# Designing a minibinder against a bacterial SDR family oxidoreductase

This site on a bacterial SDR family oxidoreductase poses a mixed chemical problem. A binder must cover nonpolar side chains on helices and strands, pair with exposed backbone, and accommodate the charged groups around them. All structures and outcomes here are computed, and no affinity has been measured.

Target sequence: MLTITDDDWTESFDVNVKGLFHIARATIPLFAKGGGSFVTIASNASKLPRMNMGAYSPSKAAATMVTKCLGLELASSKIRCNIVHPGSTKTNMLTQMHSHSGFYDELIVGSLDHFKTGIPLQKVADVRDIAGTVSFLLSDQAGHITMQELCVDGGATLGV

Starting design, a 63-residue minibinder: PPPSPDSPDGVLVDEESGVYYFFIRLRGKPNPLVVPVPEEISLEEVRELRREIAERVEELEAQ

Predicted starting complex, target first:
């Protein structure tokens, strides 16, 4: 935390908080009568501290609260606002940055030195794992669910 | 320019922050579905995520 620059701090908040606010302000007025659904992709790092994440975790916690405030204010318009917290997720950028053998196994096992529990379901998530929960929250099947958070992280945060 | 649910690929960017987001338009429903993705991921990966979500939401709404 204390070794990050002001620029690192600002970038995390500009992306994760201000960017979310801009998108909400631009998109929510386009909602037709009859409600809508808004699902923010945050992170399980907003729920549980992790070593060496700098301003990322605080910025994701702030994004979560922005979404909840929107959910409260927009409920009378029948617009539901929920949050999905992914854990470690396979992306092309992550794969390119960490090309050594066994990187995903390291995520699954965790690290005692960094107080990381690993991933109890023994798998790094892919986009399909995230999509299942997001699609449910977007659908009318979640019609009585708003201002709620769901971790989709294979149990990495132990239910927090 | 104002975002449109009728964008051909359904993925847009907030120019100031660089954050991607997308709409999902369901046939026969007026309601927009919006997913901001404030992450460092590629446009191609956001498109894949949108496609997976759109297919599943369509299936859920058809029940």
């Amino acid at each position: 935390m204390l070794t990050i620059t002001d620029d690192d701090w600002t970038e995390s908040f500009d992306v994760n908080v201000k960017g979310l606010f801009h998108i909400a302000r631009a998109t929510i007025p386009l909602f037709a009568k009859g409600g809508g659904s808004f699902v923010t992709i945050a992170s399980n790092a907003s729920k549980l501290p992790r070593m060496n994440m700098g301003a990322y975790s605080p910025s994701k916690a702030a994004a979560t609260m922005v979404t909840k405030c929107l959910g409260l204010e927009l409920a009378s318009s029948k617009i539901r606002c929920n949050i999905v917290h992914p854990g470690s997720t396979k992306t092309n950028m992550l794969t390119q940055m960490h090309s050594h053998s066994g990187f995903y196994d390291e995520l699954i096992v965790g690290s005692l030195d960094h107080f990381k529990t690993g991933i109890p379901l023994q798998k790094v998530a892919d986009v399909r794992d995230i999509a299942g929960t997001v699609s449910f929250l977007l659908s009318d099947q979640a019609g009585h669910i708003t201002m709620q958070e769901l971790c989709v992280d294979g149990g990495a945060t132990l239910g927090v | 320019p104002p975002p449109s649910p009728d964008s051909p690929d359904g993925v847009l960017v907030d120019e100031e922050s660089g954050v991607y987001y997308f709409f999902i338009r369901l046939r026969g429903k007026p309601n927009p579905l919006v997913v901001p993705v404030p992450e460092e991921i590629s446009l191609e990966e956001v498109r894949e995520l949108r496609r997976e979500i759109a297919e599943r939401v369509e299936e859920l709404e058809a029940q």

The binder's third strand runs along a target strand, with its other two strands against one target helix and its own helix against another. Each variant is made from the running best, initially the starting design.

## 1. F23V and E45L

The F23V, E45L variant is predicted to bind far more weakly than the running best. Binder Phe23 rests on target Thr27, while binder Glu45 touches target Thr91 and hydrogen-bonds to the backbone of Asn92. Valine has less reach, and leucine's side chain cannot make that bond. No reliable complex is predicted, and either swap could be responsible.

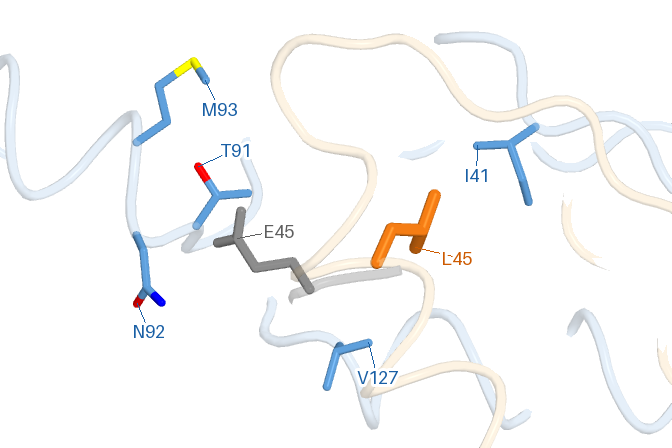
E45L laid onto the earlier pose near target Thr91 and Asn92, with the old side chain gray, the new one orange and target residues blue. These views use one predicted model apiece and draw its polar contacts as dashes; the text follows the consensus of the predictions, so the two can differ.

## 2. V19L and I53P

V19L with I53P likely disfavors complex formation strongly. Binder Val19 touches target Val15 and Ile23, and binder Ile53 lies against target Ala131, Val134 and Ser135. The variant's placement is uncertain. Proline may disrupt the binder's helix, though the bulkier leucine could contribute.

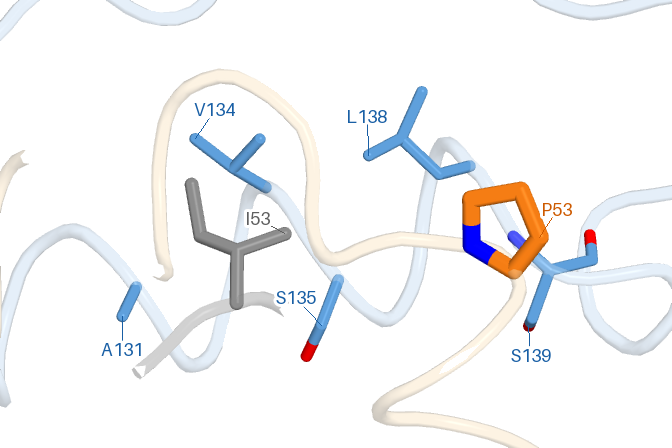
I53P laid onto the earlier pose near target Ala131, Val134 and Ser135.

## 3. D14L, I24Y, L33F and E39L

These four swaps are predicted to be a large regression, leaving no dependable binding geometry. They remove binder Asp14's hydrogen bond to target His22 and binder Glu39's bonds to target Tyr56 and Lys60. They also put aromatic rings at binder positions 24 and 33, near target Leu138. Lost polar bonds and crowding are both plausible causes.

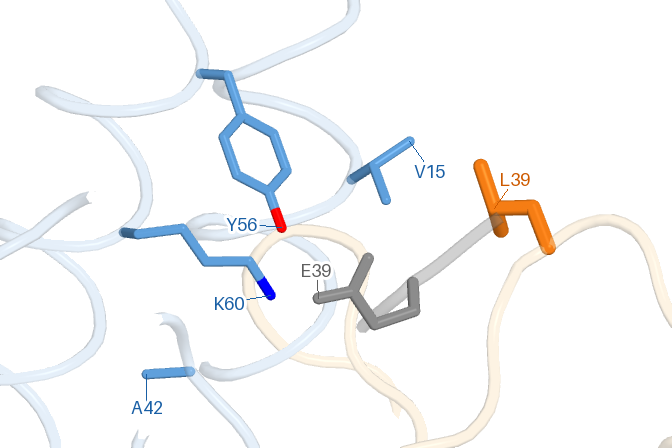
E39L laid onto the earlier pose near target Tyr56 and Lys60.

## 4. V37K and E52F

The V37K, E52F variant is expected to bind much more weakly, and it finds no clear position on the target. Binder Val37 grazes target Ile41, and binder Glu52 lies against target Arg128. The swaps bring a charge toward a nonpolar residue and take an acid away from an arginine, either of which may be costly.

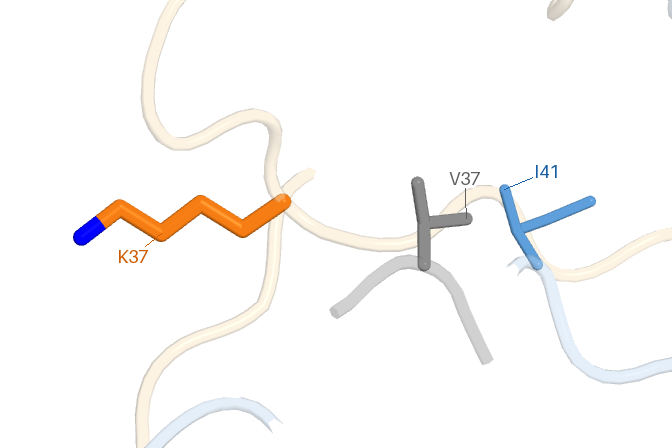
V37K laid onto the earlier pose near target Ile41.

## 5. V13R and I53T

V13R with I53T likely favors complex formation, and this variant becomes the running best. Binder position 13 has no lasting target contact before or after. Binder Thr53 keeps target Val134 and Ser135 but lets go of Ala131. Binder Val35 gains target Val39, binder Leu49 gains target Ile130, and binder Glu45 adds a hydrogen bond to target Thr91. The smaller threonine may let the helix settle closer, although its effect cannot be separated from the arginine's.

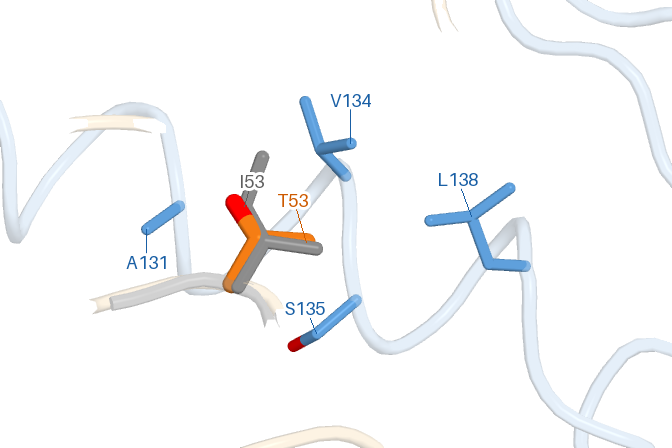
I53T near target Ala131, Val134 and Ser135.

## 6. Y21E and E48P

Y21E with E48P is modelled as a steep step down from the running best. Binder Tyr21 covers target Ile23 and Thr27, a patch that probably suits a ring better than a carboxylate. Binder Glu48 touches target Val127 from within the binder's helix, which proline may distort. No trustworthy arrangement emerges.

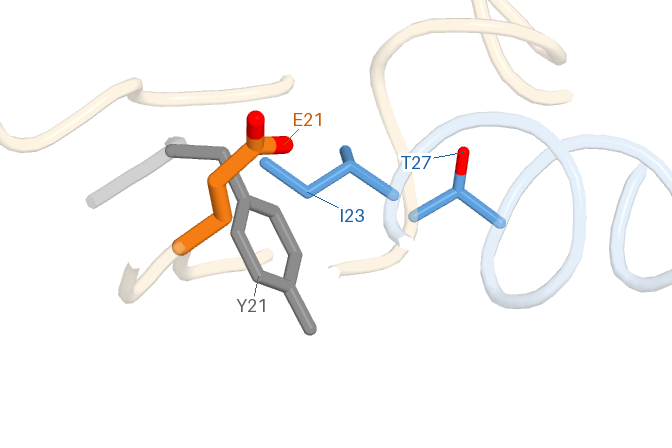
Y21E laid onto the earlier pose near target Ile23 and Thr27.

## 7. Y20E and L49E

The Y20E, L49E variant is predicted to show far weaker binding, with no settled complex. Binder Tyr20 only brushes target Ile23, but binder Leu49 nestles among target Val127, Ile130 and Ala131. Burying an acid there is probably expensive, and losing the tyrosine could also unsettle the binder's sheet.

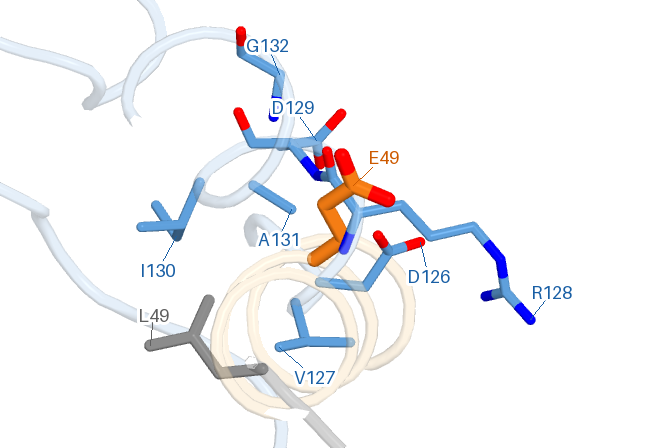
L49E laid onto the earlier pose near target Val127, Ile130 and Ala131.

## 8. S17T, K29A, P38L and E39W

Together these swaps are predicted to favor complex formation, and all four join the running best. Binder Trp39 gives up glutamate's bonds to target Tyr56 and Lys60 and instead contacts target Ile41, Pro86, Thr89 and Ile130. The neighboring binder Glu40 takes over both polar partners, so the loop appears to gain nonpolar burial while keeping its salt bridge.

Binder Leu38 keeps proline's contacts with target Asn16 and Lys60, adds Leu20 and Thr40, and forms a backbone hydrogen bond with target Ile41. Unlike proline, it has a backbone NH to offer. Binder Thr17 settles against target Lys18 and Gly19, where serine made only light contact. These gains seem to outweigh the losses, which include binder Lys29's salt bridge to target Asp140 and binder Glu45's bond to target Thr91. No swap can be credited alone.

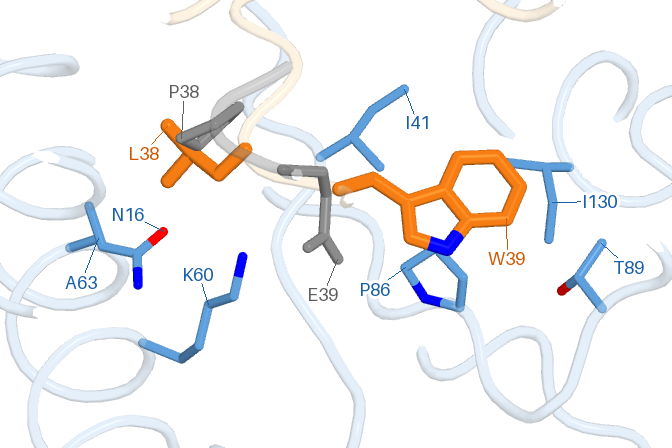
P38L and E39W near target Asn16, Ile41, Lys60, Pro86, Thr89 and Ile130.

## 9. E16Y and V57N

E16Y with V57N is a large predicted regression, and its docking is unresolved. Binder Glu16 forms a salt bridge with target Lys18 and touches His22, while binder Val57 meets target Ser135, Leu138 and Ser139. Tyrosine cannot keep the charge pair, and asparagine is probably a poor partner for the leucine.

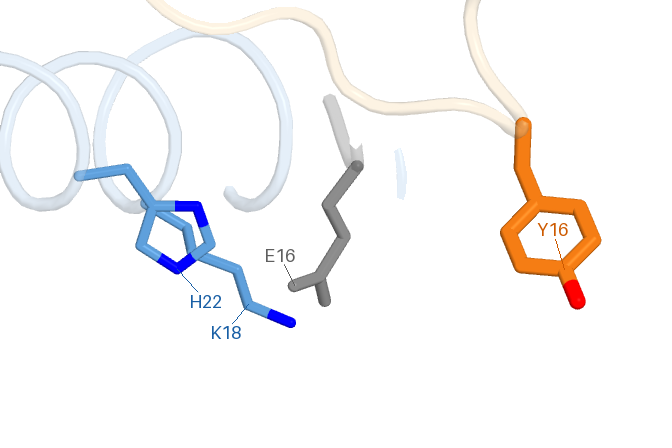
E16Y laid onto the earlier pose near target Lys18 and His22.

## 10. P32L and V34H

The P32L, V34H variant is expected to bind more weakly than the running best. Binder Leu32 gains firmer contact with target Phe31 and a backbone bond with Ser37. Binder His34 retains valine's contacts with target Thr27, Phe31 and Phe38 and its strand pairing. However, binder Asn31 loses contact with target Phe31 and Ala32, including a hydrogen bond. That loss, or a polar ring between two phenylalanines, may explain the decline.

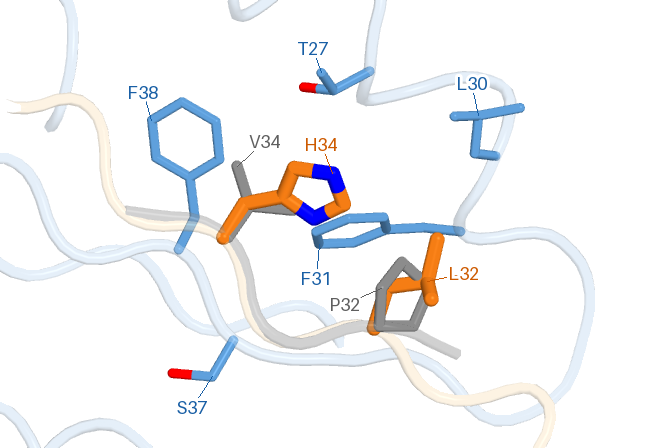
V34H and P32L near target Thr27, Phe31, Ser37 and Phe38.

## 11. N31V and P32F

N31V with P32F likely disfavors complex formation. Binder Asn31 hydrogen-bonds to the backbone of target Ala32 and Gly35, whereas valine merely skims the glycine-rich loop. Binder Phe32 gains packing against target Leu30 and Phe31 and a backbone bond with Ser37. As in the previous variant, new contacts at binder position 32 apparently fail to offset losses at 31.

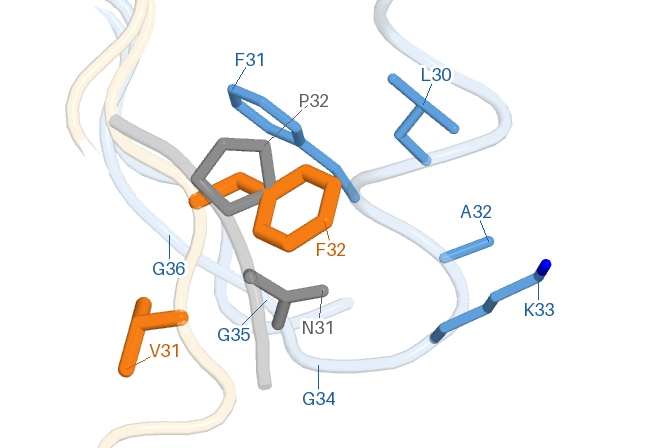
N31V and P32F near target Leu30, Phe31, Ala32 and Gly35.

## 12. P3D, R56A, L60V and E61K

This set is computed to fall behind the running best. Binder Asp3 loses proline's contact with target Ala26, and binder position 56 stays marginal. Binder Val60 keeps target Gln141 but no longer reaches Ser135 or Ser139. Lysine at binder position 61 might seem a better match for target Asp140, yet it makes no persistent contact, and glutamate's hydrogen bond to that residue's backbone disappears. The end of the binder's helix probably loosens its grip.

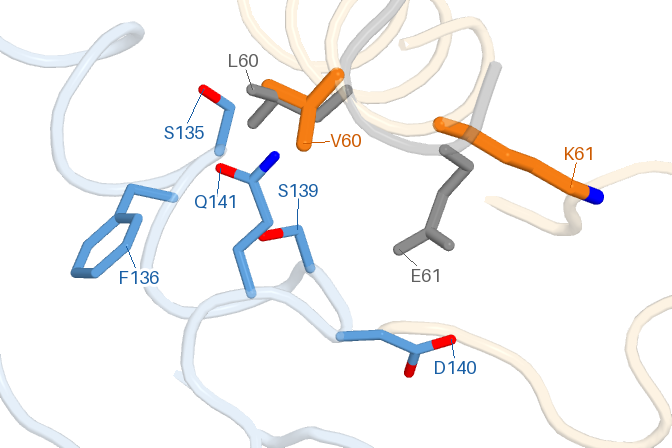
L60V and E61K near target Ser135, Ser139, Asp140 and Gln141.

## 13. E48F and L60N

The E48F, L60N variant is expected to bind far more weakly, with no convincing placement. Binder Glu48 touches target Val127, and binder Leu60 spans target Ser135, Ser139 and Gln141. Phenylalanine may be too bulky and asparagine may pack less well, but the contacts do not settle the cause.

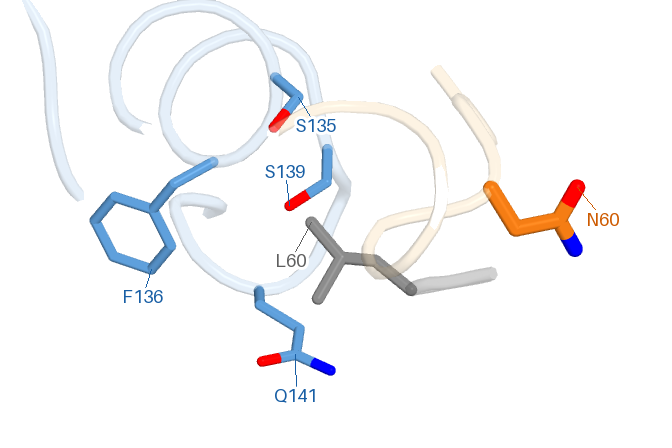
L60N laid onto the earlier pose near target Ser135, Ser139 and Gln141.

## 14. T17E and W39L

T17E with W39L likely hinders complex formation severely, and no firm geometry is found. Binder Thr17 sits against target Lys18 and Gly19, where glutamate may be too large despite its complementary charge. Leucine probably cannot span target Ile41, Pro86, Thr89 and Ile130 as binder Trp39 does.

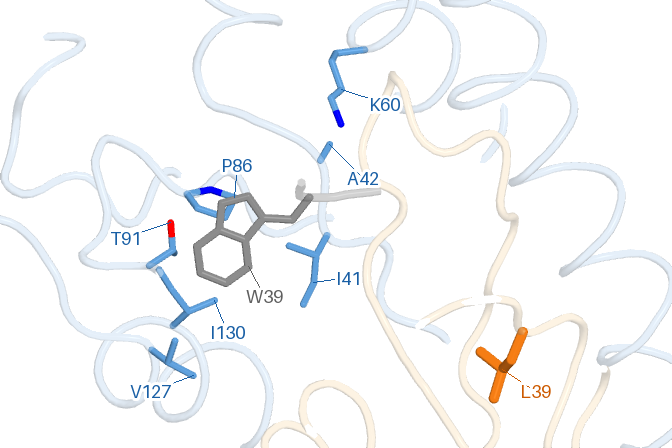
W39L laid onto the earlier pose near target Ile41, Pro86 and Ile130.

## 15. D14I and Q63H

D14I with Q63H is a large predicted setback, leaving the binder's position in doubt. Binder Gln63 has only slight contact with target Gln141, whereas binder Asp14 hydrogen-bonds to target His22. Both variants with a nonpolar residue at position 14 fare badly, suggesting that this bond matters, though neither isolates it.

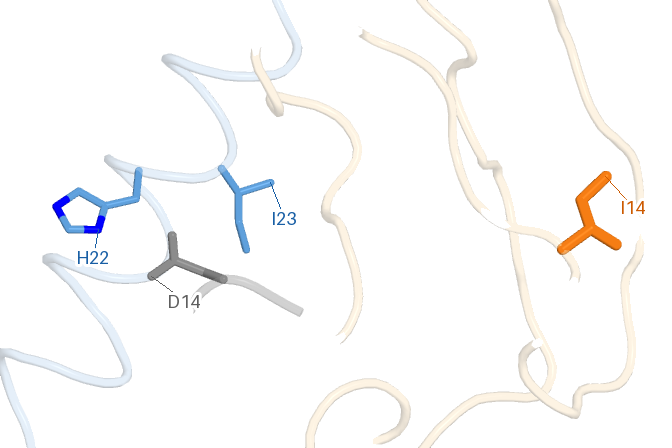
D14I laid onto the earlier pose near target His22 and Ile23.

## 16. F23L and N31S

The F23L, N31S variant is predicted to show stronger binding, and it becomes the running best. Binder Ser31 keeps asparagine's contact with target Phe31 and its hydrogen bonds to the Ala32 and Gly35 backbone. Binder Leu23 touches target Thr27 and Leu30 more lightly than phenylalanine does, while binder Pro32 now rests on target Leu30. Smaller side chains may let the loop fit better, but the contacts explain the gain only partly.

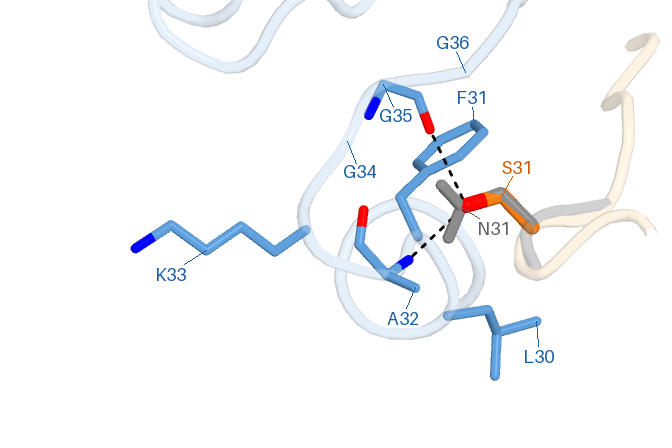
N31S near target Phe31, Ala32 and Gly35.

## What this target wants

The best design carries V13R, S17T, F23L, K29A, N31S, P38L, E39W and I53T. Its modelled interface is confident, and its predicted binding is far better than the starting design's.

Final sequence: PPPSPDSPDGVLRDEETGVYYFLIRLRGAPSPLVVPVLWEISLEEVRELRRETAERVEELEAQ

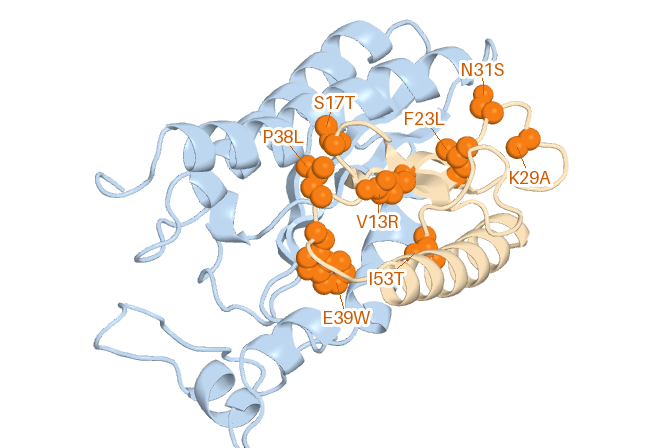
The whole final complex, with the target pale blue, the binder pale orange and side chains that differ from the start as orange spheres.

Since swaps always come in groups, preferences at single positions are inferences. The predictions favor a nonpolar binder strand, Leu33 through Pro36, with backbone pairing to target Ser37, Val39 and Ile41 that binder Leu38 extends. They favor a large aromatic at binder position 39 against target Ile41, Pro86 and Ile130. Binder Tyr21 covers target Ile23, while binder Leu49, Thr53, Val57 and Leu60 follow the target from Val127 to Ser139.

Around this core, the predictions favor acids at binder positions 14, 16 and 40, facing target His22, Lys18 and Lys60 respectively. They also favor a small hydrogen-bonding side chain at binder position 31, and glutamates at 45 and 61 that bond to target backbone. They argue against proline within the binder's helix, charges on nonpolar patches, and trading polar anchors for hydrophobic bulk unless a neighbor takes over their bonds.